# Substitutions at the interface of an antibody Fv with an XRE family regulator

## Target and site

The target is an XRE family transcriptional regulator from Comamonadaceae, or possibly one domain of it. The binder is an antibody Fv. All structures and outcomes here are computed predictions, and none has been tested experimentally.

Target sequence: MNLHDYLQLPDSLSVSELRIEIRAKSDAQIRQWEHGYAGRRPGLDYQVAIERATKGLVPVEEWGVGKWMRVADEGWPHAGGRPVWDSARIDAAEEV

Starting design: VH: QVQLQQSGAELVRAGSSVKMSCKASGYNSIINEINWVKQRPGQGLEWIGYILMYTEGASYNEKFKGKTTLTVDRSSSTAYMQLRSLTSEDAAVYFCARRTNPKTKPRRSALGSWGQGTTLTVSS VL: DIQMTQTTSSLSASLGDRVTISCRASQDIGLILNWYQQKPDGTVKLLIYYADSLESGVPSRFSGSGSGTDYSLTISNLEHEDIATYFCQQNLFDRFTFGGGTKLEIK

The predicted pose of the binder on its target:
């Protein structure tokens, strides 16, 4: 699901709890990504962190960047496994 | 309130597999995270892992990787835990439990509702 | 993993007493500590979350305290229904670890 729909769920993380989990700078930064103001999206590291914090409900594919692939990882909260950036090193994905 | 109903006691031979169930009933969220916990006699509680009903994604305690498989049937709101290659060390009571709602309980880090437990006995 | 230690494995007290059960973490867990009660029939329920917050329906004679690595559960005015094993548990990094439990018996 997208971030906006996730944040509307009755038992999702709040904006402030999500900010703490992914170590974002402010609640406003989360709101900018939620609404896509000025075409803003989280960087790749934040996309991975959001997927992990939302336990796979907001997957990296939701941001429309077509180069994610997945590798098997039983410790990752998504059934498809841990996301890896296809065209280059994805240091955040390797640092789990 | 959410109720967690677990399947009945199991008596299973060493070396075989067992699959037990945990059915959620009552009002439920889409997120519905089901955690599994092991308790051997005279020992404490061990967290096995969780599964998400919506994504079907599972996360395991490393100690239980290779021993356990968590699955779900979304249509019946039922989570399953399979244990394989059973030994006497697997004889225990197994609980399922649901995480508290982080919007009503900030810092979201508790198991709020527990099933009644499933007793597994392993025969030689 | 963060180890949780309950050094007292069993405790015996009289009806009406006040008892304190201790729990220590191997590192600072930032109040992300919960307490559970397991009755003799095996039933488990949440008592206290976030170190000192009572779960709905839990009698006010239960209280939690502590910070950093050291936490306590206090039961005032013990009743017969308080015969149980009490477990502390942390979840700082989304990996639950439990204390070994403290069994409470009433003399």
């Amino acid at each position: 699901m997208n971030l906006h729909d996730y944040l509307q769920l009755p038992d999702s993380l709040s904006v402030s709890e999500l900010r703490i989990e992914i170590r974002a700078k402010s609640d406003a930064q989360i709101r900018q990504w939620e609404h896509g103001y000025a075409g803003r999206r989280p960087g790749l590291d934040y996309q991975v962190a959001i997927e992990r914090a939302t336990k796979g409900l907001v997957p990296v594919e939701e941001w429309g960047v077509g180069k994610w692939m997945r590798v098997a990882d039983e410790g990752w909260p998504h059934a498809g496994g841990r996301p890896v950036w296809d065209s280059a090193r994805i240091d955040a994905a390797e640092e789990v | 309130q959410v109720q967690l109903q677990q399947s009945g006691a199991e008596l299973v031979r060493a070396g075989s597999s067992v699959k037990m169930s945990c059915k959620a009933s009552g009002y439920n969220s889409i997120i519905n995270e089901i955690n599994w916990v092991k308790q051997r006699p005279g020992q404490g509680l061990e967290w096995i892992g969780y599964i998400l009903m919506y994504t079907e994604g599972a996360s395991y305690n490393e100690k239980f990787k290779g021993k356990t498989t968590l699955t779900v049937d979304r249509s019946s709101s039922t989570a399953y835990m399979q244990l394989r290659s059973l030994t006497s060390e697997d004889a225990a009571v197994y609980f399922c439990a649901r995480r508290t709602n982080p919007k009503t309980k900030p810092r979201r880090s508790a198991l709020g509702s527990w099933g009644q437990g499933t007793t597994l006995t392993v025969s030689s | 993993d963060i180890q949780m230690t309950q050094t007292t494995s069993s405790l015996s007290a009289s009806l009406g007493d006040r008892v304190t059960i201790s729990c220590r973490a191997s590192q600072d867990i930032g109040l992300i500590l919960n307490w559970y009660q397991q009755k003799p029939d095996g039933t488990v329920k949440l008592l206290i979350y976030y170190a000192d917050s009572l779960e709905s329906g839990v009698p006010s004679r239960f209280s939690g305290s502590g910070s950093g690595t050291d936490y306590s559960l206090t039961i005032s005015n013990l009743e017969h229904e308080d015969i149980a094993t009490y477990f502390c548990q942390q979840n700082l990094f989304d990996r639950f670890t439990f204390g070994g439990g403290t069994k409470l018996e009433i003399k």

Binder residues are marked HC (heavy chain) or LC (light chain), and unmarked residues belong to the target. Numbering is sequential along each chain and follows no antibody scheme.

The site consists mostly of loops. It spans Met1, the stretch from Leu9 to Ser14 and the helix that follows, Lys55 to Leu57, and Glu74 to Ala79. In the starting design, HC Ile30, HC Ile31 and HC Tyr54 cover nonpolar surface formed by Met1, Leu9 and Leu57. HC Glu33 and LC Asp94 form salt bridges with Lys55, and HC Arg98 forms one with Asp11. Each variant is built on the running best and compared with it.

## CDR-H2 and the neighbouring loops

The prediction is that HC Ser59Gly with HC Pro102Leu weakens binding. In the starting design, HC Ser59 in CDR-H2 grazes Glu74 and Gly75, while HC Pro102 in CDR-H3 rests against Asp11 and Leu13. The variant cannot be placed reliably, so its contacts are unknown. Adding a glycine and removing a proline both increase backbone freedom, which may loosen the two loops.

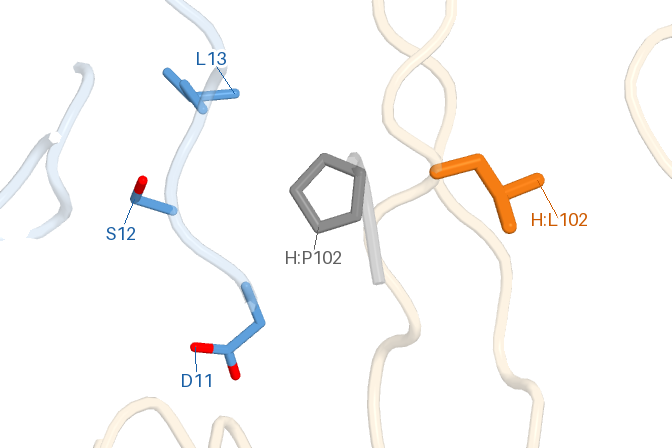
HC Pro102Leu is overlaid on the earlier pose near Asp11, Ser12 and Leu13, with the old side chain gray, the new one orange and target residues blue. Throughout, dashed lines are the polar contacts of just the one model drawn; the description keeps to bonds found in a majority of the models.

Computed for HC Ser29Ala, HC Tyr50Pro and HC Gly57Asn together: weaker binding, again without a dependable pose. Alanine lacks the hydroxyl with which HC Ser29 in CDR-H1 hydrogen-bonds to Asp11. In CDR-H2, HC Tyr50 lies lightly against Lys55 and Pro77, and HC Gly57 skims Pro77 to Ala79. Proline could distort the strand, and asparagine could crowd the target loop, but the effects cannot be separated.

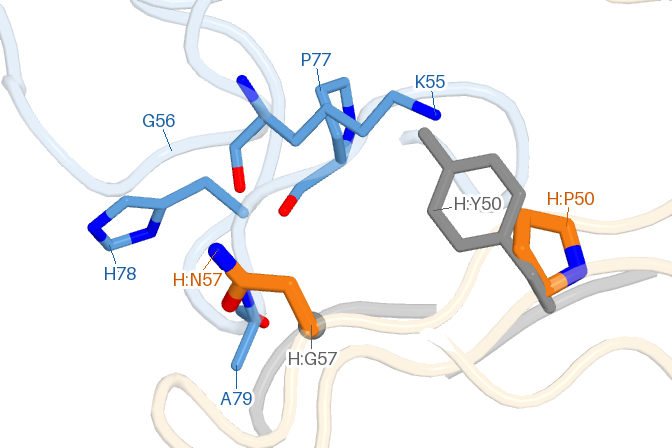
HC Gly57Asn and HC Tyr50Pro are overlaid on the earlier pose beside Lys55, Gly56 and Pro77 to Ala79.

If the binder takes on HC Tyr27Lys and HC Ser59Leu, its engagement with the target is predicted to be greatly enhanced. Neither residue at HC 27, in CDR-H1, makes a steady contact, and HC Leu59 only brushes Gly75 in this model. The clearer changes lie elsewhere. HC Asn32 gains a hydrogen bond to the Lys55 backbone and packs against Leu57, and HC Thr55 meets His78. Meanwhile, HC Ser29 loses its bond to Asp11, and HC Ile31 leaves Leu9 and Asp11. The substitutions may act by reseating the loops, though their own contacts do not explain the gain. Both are carried forward.

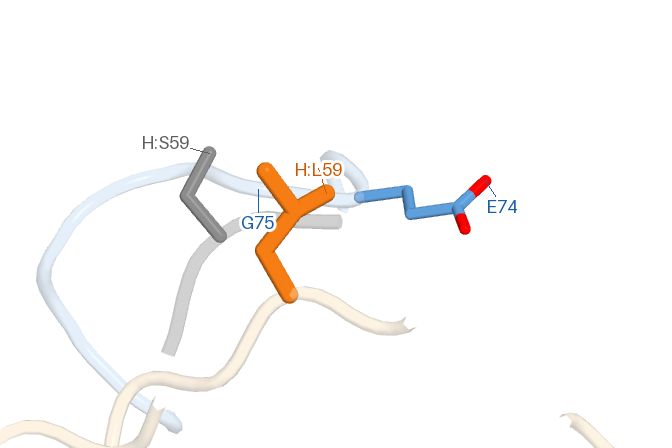
HC Ser59Leu is shown beside Glu74 and Gly75.

## CDR-H3 and the contact near Glu74

The variant combining HC Asn101Tyr, HC Thr104Gly and LC Phe93Asn shows a predicted gain in affinity. In CDR-H3, HC Asn101 only grazes Asp11, and the longer tyrosine also reaches lightly to Lys55. HC Thr104 has no steady contact, whereas the glycine just touches Glu17, perhaps because it lets the loop approach the helix. Neither residue at LC 93, in CDR-L3, engages the target, and HC Leu52 loses its contact with Lys55. These small changes single out no cause. All three substitutions enter the running best.

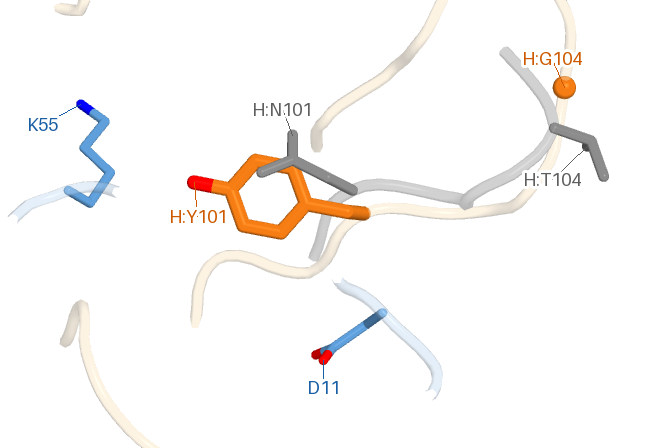
HC Asn101Tyr and HC Thr104Gly are shown with Asp11 and Lys55.

For the variant with HC Leu59Ser and HC Pro106Phe, we would expect binding to be weaker than the running best's. HC Leu59 now lies against Glu74, a contact the shorter serine does not maintain, and the salt bridge from LC Arg95 to Glu74 also disappears. In CDR-H3, HC Phe106 packs against Glu17 and makes a backbone hydrogen bond to it, where the proline had no steady contact. HC Tyr50 and HC Leu52 also gain contacts with Lys55. The losses at Glu74 may outweigh these additions.

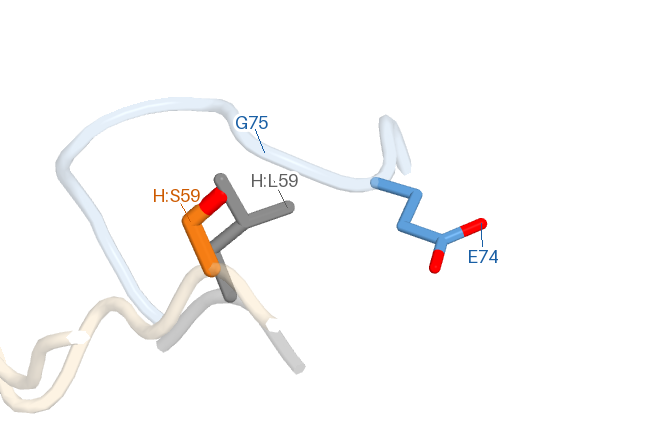
HC Leu59Ser is shown next to Glu74 and Gly75.

The modelling suggests that HC Lys27Tyr with HC Leu59Ser weakens binding sharply. This pair restores both starting residues and yields no trustworthy pose. HC Leu59 is no longer there to cover Glu74, while HC Lys27 has no steady contact to lose. The result supports the value of the lysine and leucine as a pair without dividing the credit.

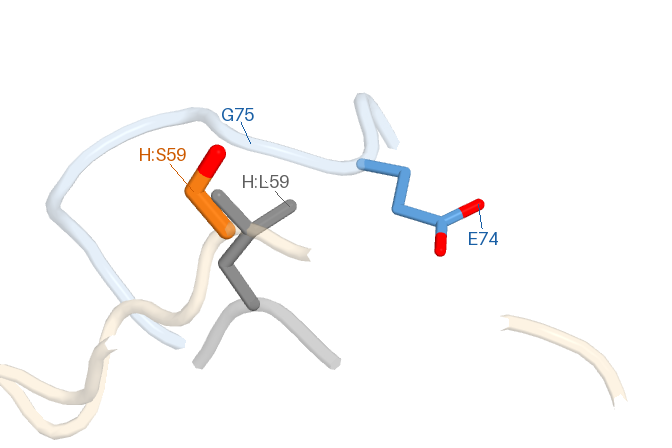
HC Leu59Ser is shown with Glu74 and Gly75.

Computed for HC Asn28Thr with HC Arg107Gly: essentially unaltered binding. Asparagine and threonine at HC 28, in CDR-H1, both barely reach Pro10. HC Arg107 in CDR-H3 lies along Leu13 and Glu17, and glycine gives up both contacts. That packing appears dispensable here, unless the other substitution compensates. Neither change is kept.

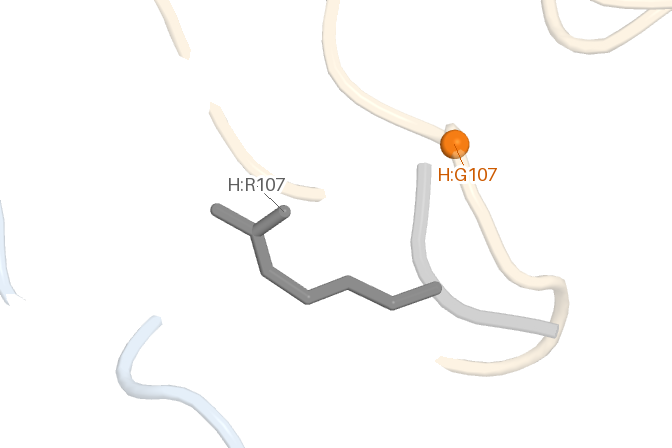
HC Arg107Gly is shown with the old binder overlaid on the new pose, where no target residue is near enough to draw.

If the binder takes on HC Lys27Tyr, HC Leu59Ser and HC Arg107Gly, its engagement is predicted to be severely impaired. HC Tyr27 makes no steady contact, HC Ser59 merely brushes Gly75, and HC Gly107 leaves Leu13 and Glu17. The salt bridge from LC Arg95 to Glu74 is lost again, although HC Leu52, HC Lys65 and HC Lys103 gain contacts. Because the preceding variant tolerates HC Gly107, the two reversions are the likelier cause.

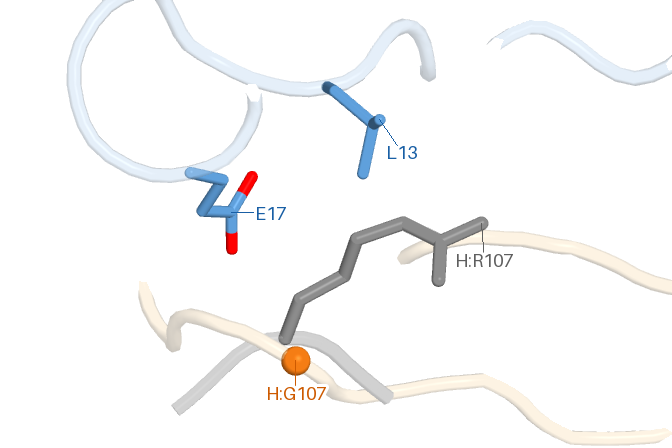
HC Arg107Gly is shown with Leu13 and Glu17.

## CDR-H1 and CDR-H2 around Leu57 and Pro77

The variant carrying HC Leu52Asp, HC Gly57Glu and HC Arg107Gln shows a large predicted loss in affinity and has no reliable pose. In the running best, HC Leu52 in CDR-H2 sits on Pro77, HC Gly57 skims Trp76 to Ala79, and HC Arg107 contacts Leu13 and Glu17. Two new carboxylates beside a largely nonpolar loop could be costly to remove from water, and the glutamate may also lack room.

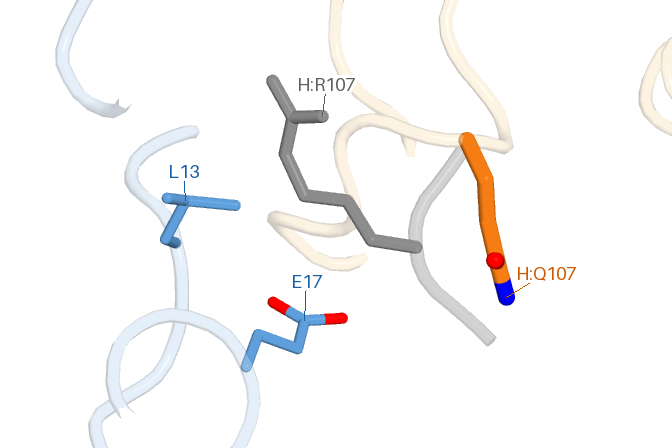
HC Arg107Gln is overlaid on the earlier pose near Leu13 and Glu17.

For the variant with HC Ile30Leu, HC Asn32Ser and HC Leu52Ser, we would expect binding to be much weaker than the running best's. Before substitution, HC Ile30 covers Leu9 and Leu57, HC Asn32 touches Leu57 and bonds to the Lys55 backbone, and HC Leu52 rests on Pro77. None of the replacements holds a steady contact. The pose shifts, bringing HC Ile31 onto Met1 and Leu57 and giving HC Tyr54 a hydrogen bond to the Met1 backbone. Losing three supports at once probably costs more than this rearrangement recovers.

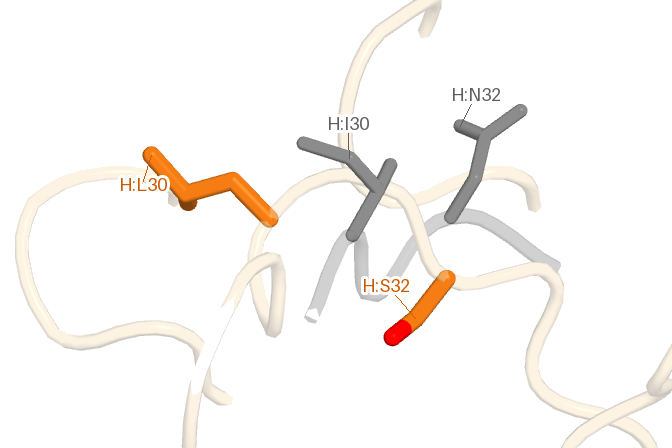
HC Ile30Leu and HC Asn32Ser are shown with the old binder overlaid on the new pose, where no target residue is near enough to draw.

The prediction is that HC Tyr50Phe with HC Gly57Asn weakens binding greatly. No convincing pose emerges. HC Tyr50 lightly touches Lys55 and Gly75, and phenylalanine removes only its hydroxyl. HC Gly57 lies along Trp76 to Ala79, and all three variants that give it a side chain lose their pose. Tight space or a backbone shape suited to glycine could explain this, although the position is never changed alone.

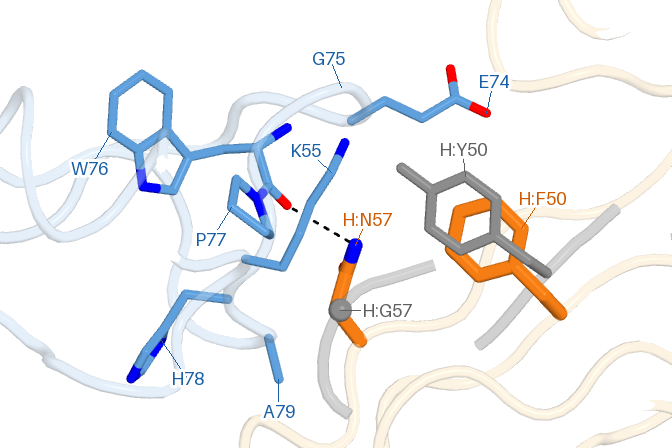
HC Gly57Asn and HC Tyr50Phe are shown with Lys55 and Glu74 to Ala79.

Computed for HC Ile31Thr with HC Pro102Trp: tighter binding. HC Ile31 has no steady contact in the running best, whereas the smaller threonine settles against Leu9 and Leu57. HC Asn28 also reaches Leu9, HC Tyr54 bonds to the Met1 backbone, and the HC Gly104 backbone bonds to Glu17. In exchange, HC Ile30 leaves both leucines and HC Asn32 loses its bond to Lys55, so those contacts are evidently replaceable. Neither proline nor tryptophan at HC 102 steadily touches the target, so any contribution from that position is probably indirect. Both substitutions are carried forward.

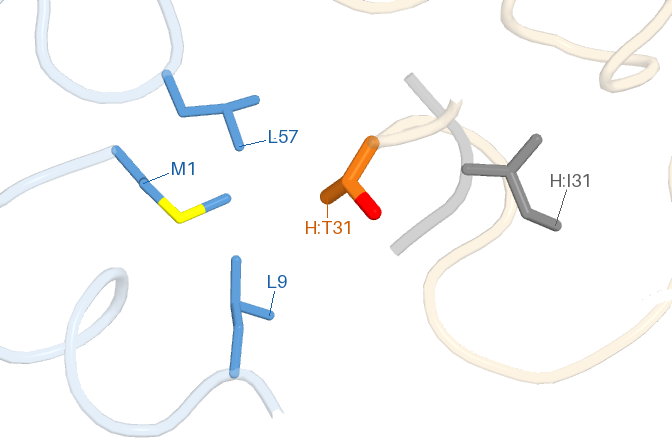
HC Ile31Thr is shown with Met1, Leu9 and Leu57.

## CDR-H3 and the flanks of CDR-H2

If the binder takes on HC Leu59Ser and HC Arg107Gly, its engagement is expected to be impaired. HC Leu59 now packs against Gly75, while HC Arg107 bonds to the Asp11 backbone and lies on Leu13. Both replacements lose these contacts, although HC Lys103 gains contact with Pro10 and bonds to the backbones of Leu7 and Leu9. Every variant that restores HC Ser59 fares worse, which points to the leucine, but the arginine may also matter in this pose.

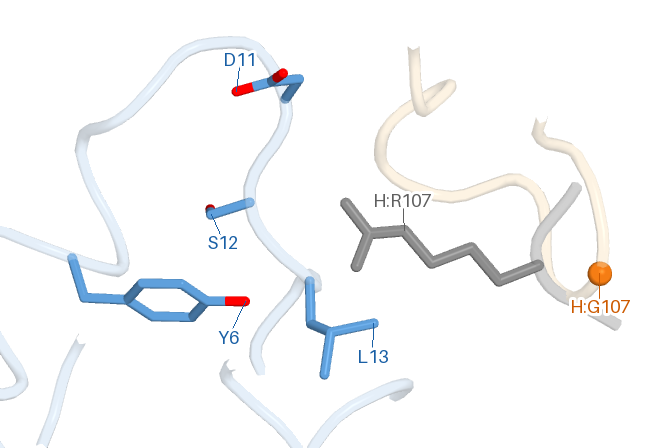
HC Arg107Gly is shown with Tyr6, Asp11, Ser12 and Leu13.

The variant combining HC Tyr54Ile, HC Tyr101Asp and HC Lys105Leu shows a large predicted loss in affinity, and its placement is uncertain. In the running best, HC Tyr54 bonds to the Met1 backbone and covers Leu57, while HC Lys105 bonds to Ser16 and lies against Ile20. Isoleucine and leucine cannot make side-chain hydrogen bonds. At HC 101, aspartate would put a negative charge where tyrosine grazes both Lys55 and the acidic Asp11. Any of these could contribute.

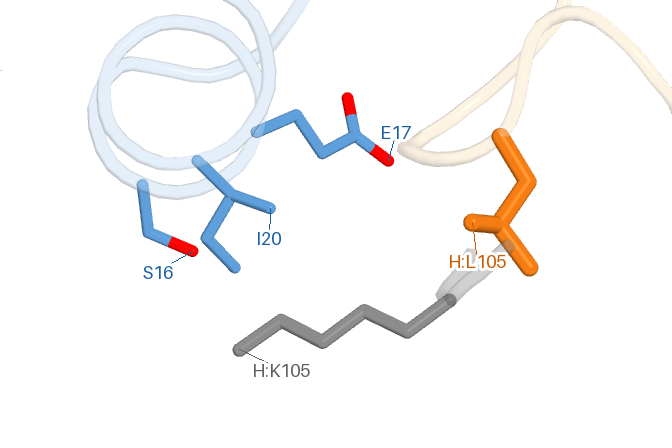
HC Lys105Leu is overlaid on the earlier pose near Ser16, Glu17 and Ile20.

For the variant with HC Tyr50Trp and HC Thr55Phe, we would expect binding to be far weaker than the running best's. HC Trp50 presses on Gly75, which the tyrosine only grazes. HC Phe55 keeps the threonine's contacts with Gly56, His78 and Ala79 and adds Pro59, but lacks its hydrogen bond to the Pro77 backbone. New hydrogen bonds form to Asp11, Gly75 and Pro77 from other residues. However, HC Asn28 and HC Thr31 leave Leu9, and the salt bridge from HC Glu33 to Lys55 breaks. The larger rings may gain local contact by displacing more useful interactions.

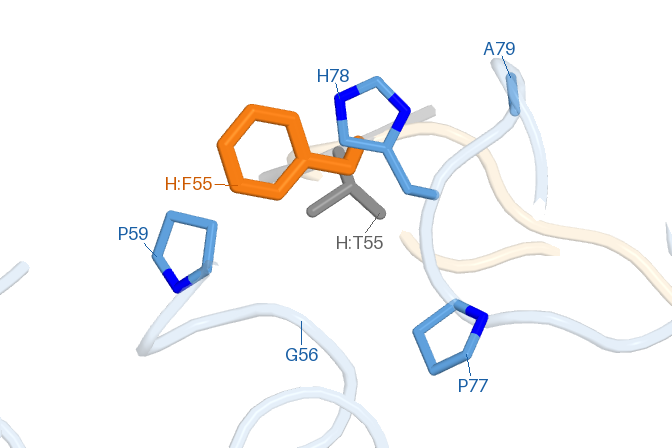
HC Thr55Phe is shown with Gly56, Pro59 and Pro77 to Ala79.

## What the target favors

The best design overall carries HC Tyr27Lys, HC Ile31Thr, HC Ser59Leu, HC Asn101Tyr, HC Pro102Trp, HC Thr104Gly and LC Phe93Asn. It is predicted to bind far better than the starting design, and its interface is modelled with confidence.

Final design: VH: QVQLQQSGAELVRAGSSVKMSCKASGKNSITNEINWVKQRPGQGLEWIGYILMYTEGALYNEKFKGKTTLTVDRSSSTAYMQLRSLTSEDAAVYFCARRTYWKGKPRRSALGSWGQGTTLTVSS VL: DIQMTQTTSSLSASLGDRVTISCRASQDIGLILNWYQQKPDGTVKLLIYYADSLESGVPSRFSGSGSGTDYSLTISNLEHEDIATYFCQQNLNDRFTFGGGTKLEIK

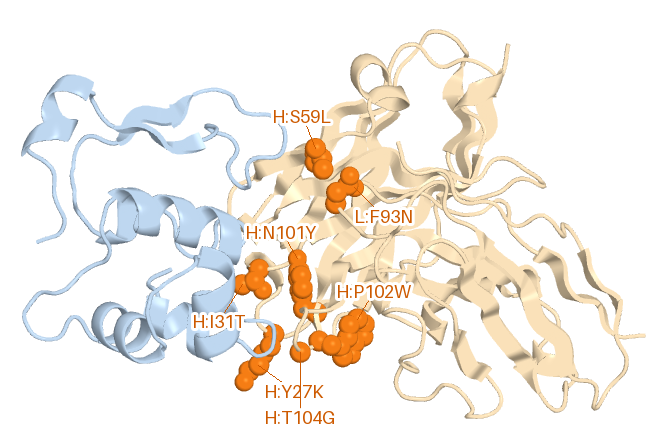
The whole final complex is shown with the target pale blue, the binder pale orange and the side chains that differ from the start as orange spheres.

The predictions favor a close fit of CDR-H2 to the loop from Glu74 to Ala79. That means leucines at HC 52 and HC 59 for nonpolar packing, a small hydrogen-bonding threonine at HC 55, glycine at HC 57 and tyrosine at HC 50. Around Met1, Leu9 and Leu57, they favor a compact HC Thr31 beside HC Asn28, with HC Tyr54 supplying both packing and a hydrogen bond. HC Lys27 accompanies the largest gain without steadily touching the target.

Complementary charges surround this packing. HC Glu33 and LC Asp94 pair with Lys55, HC Arg98 with Asp11, and HC Lys65 and LC Arg95 with Glu74. In CDR-H3, HC Lys103, HC Gly104 and HC Lys105 provide hydrogen bonds to Ser12, Glu17 and Ser16, respectively, while HC Arg107 seems more negotiable. Like charges remain at HC Arg99 near Lys55 and HC Glu62 near Glu74, and neither is tested.

Because all substitutions are made in groups, the preferences at single positions are inferences. With that limit, the predictions argue against shrinking HC Leu59, adding a side chain at HC 57, placing acids or bulkier rings against the Pro77 loop, and removing the hydrogen-bonding groups at HC 54, HC 55 and HC 105.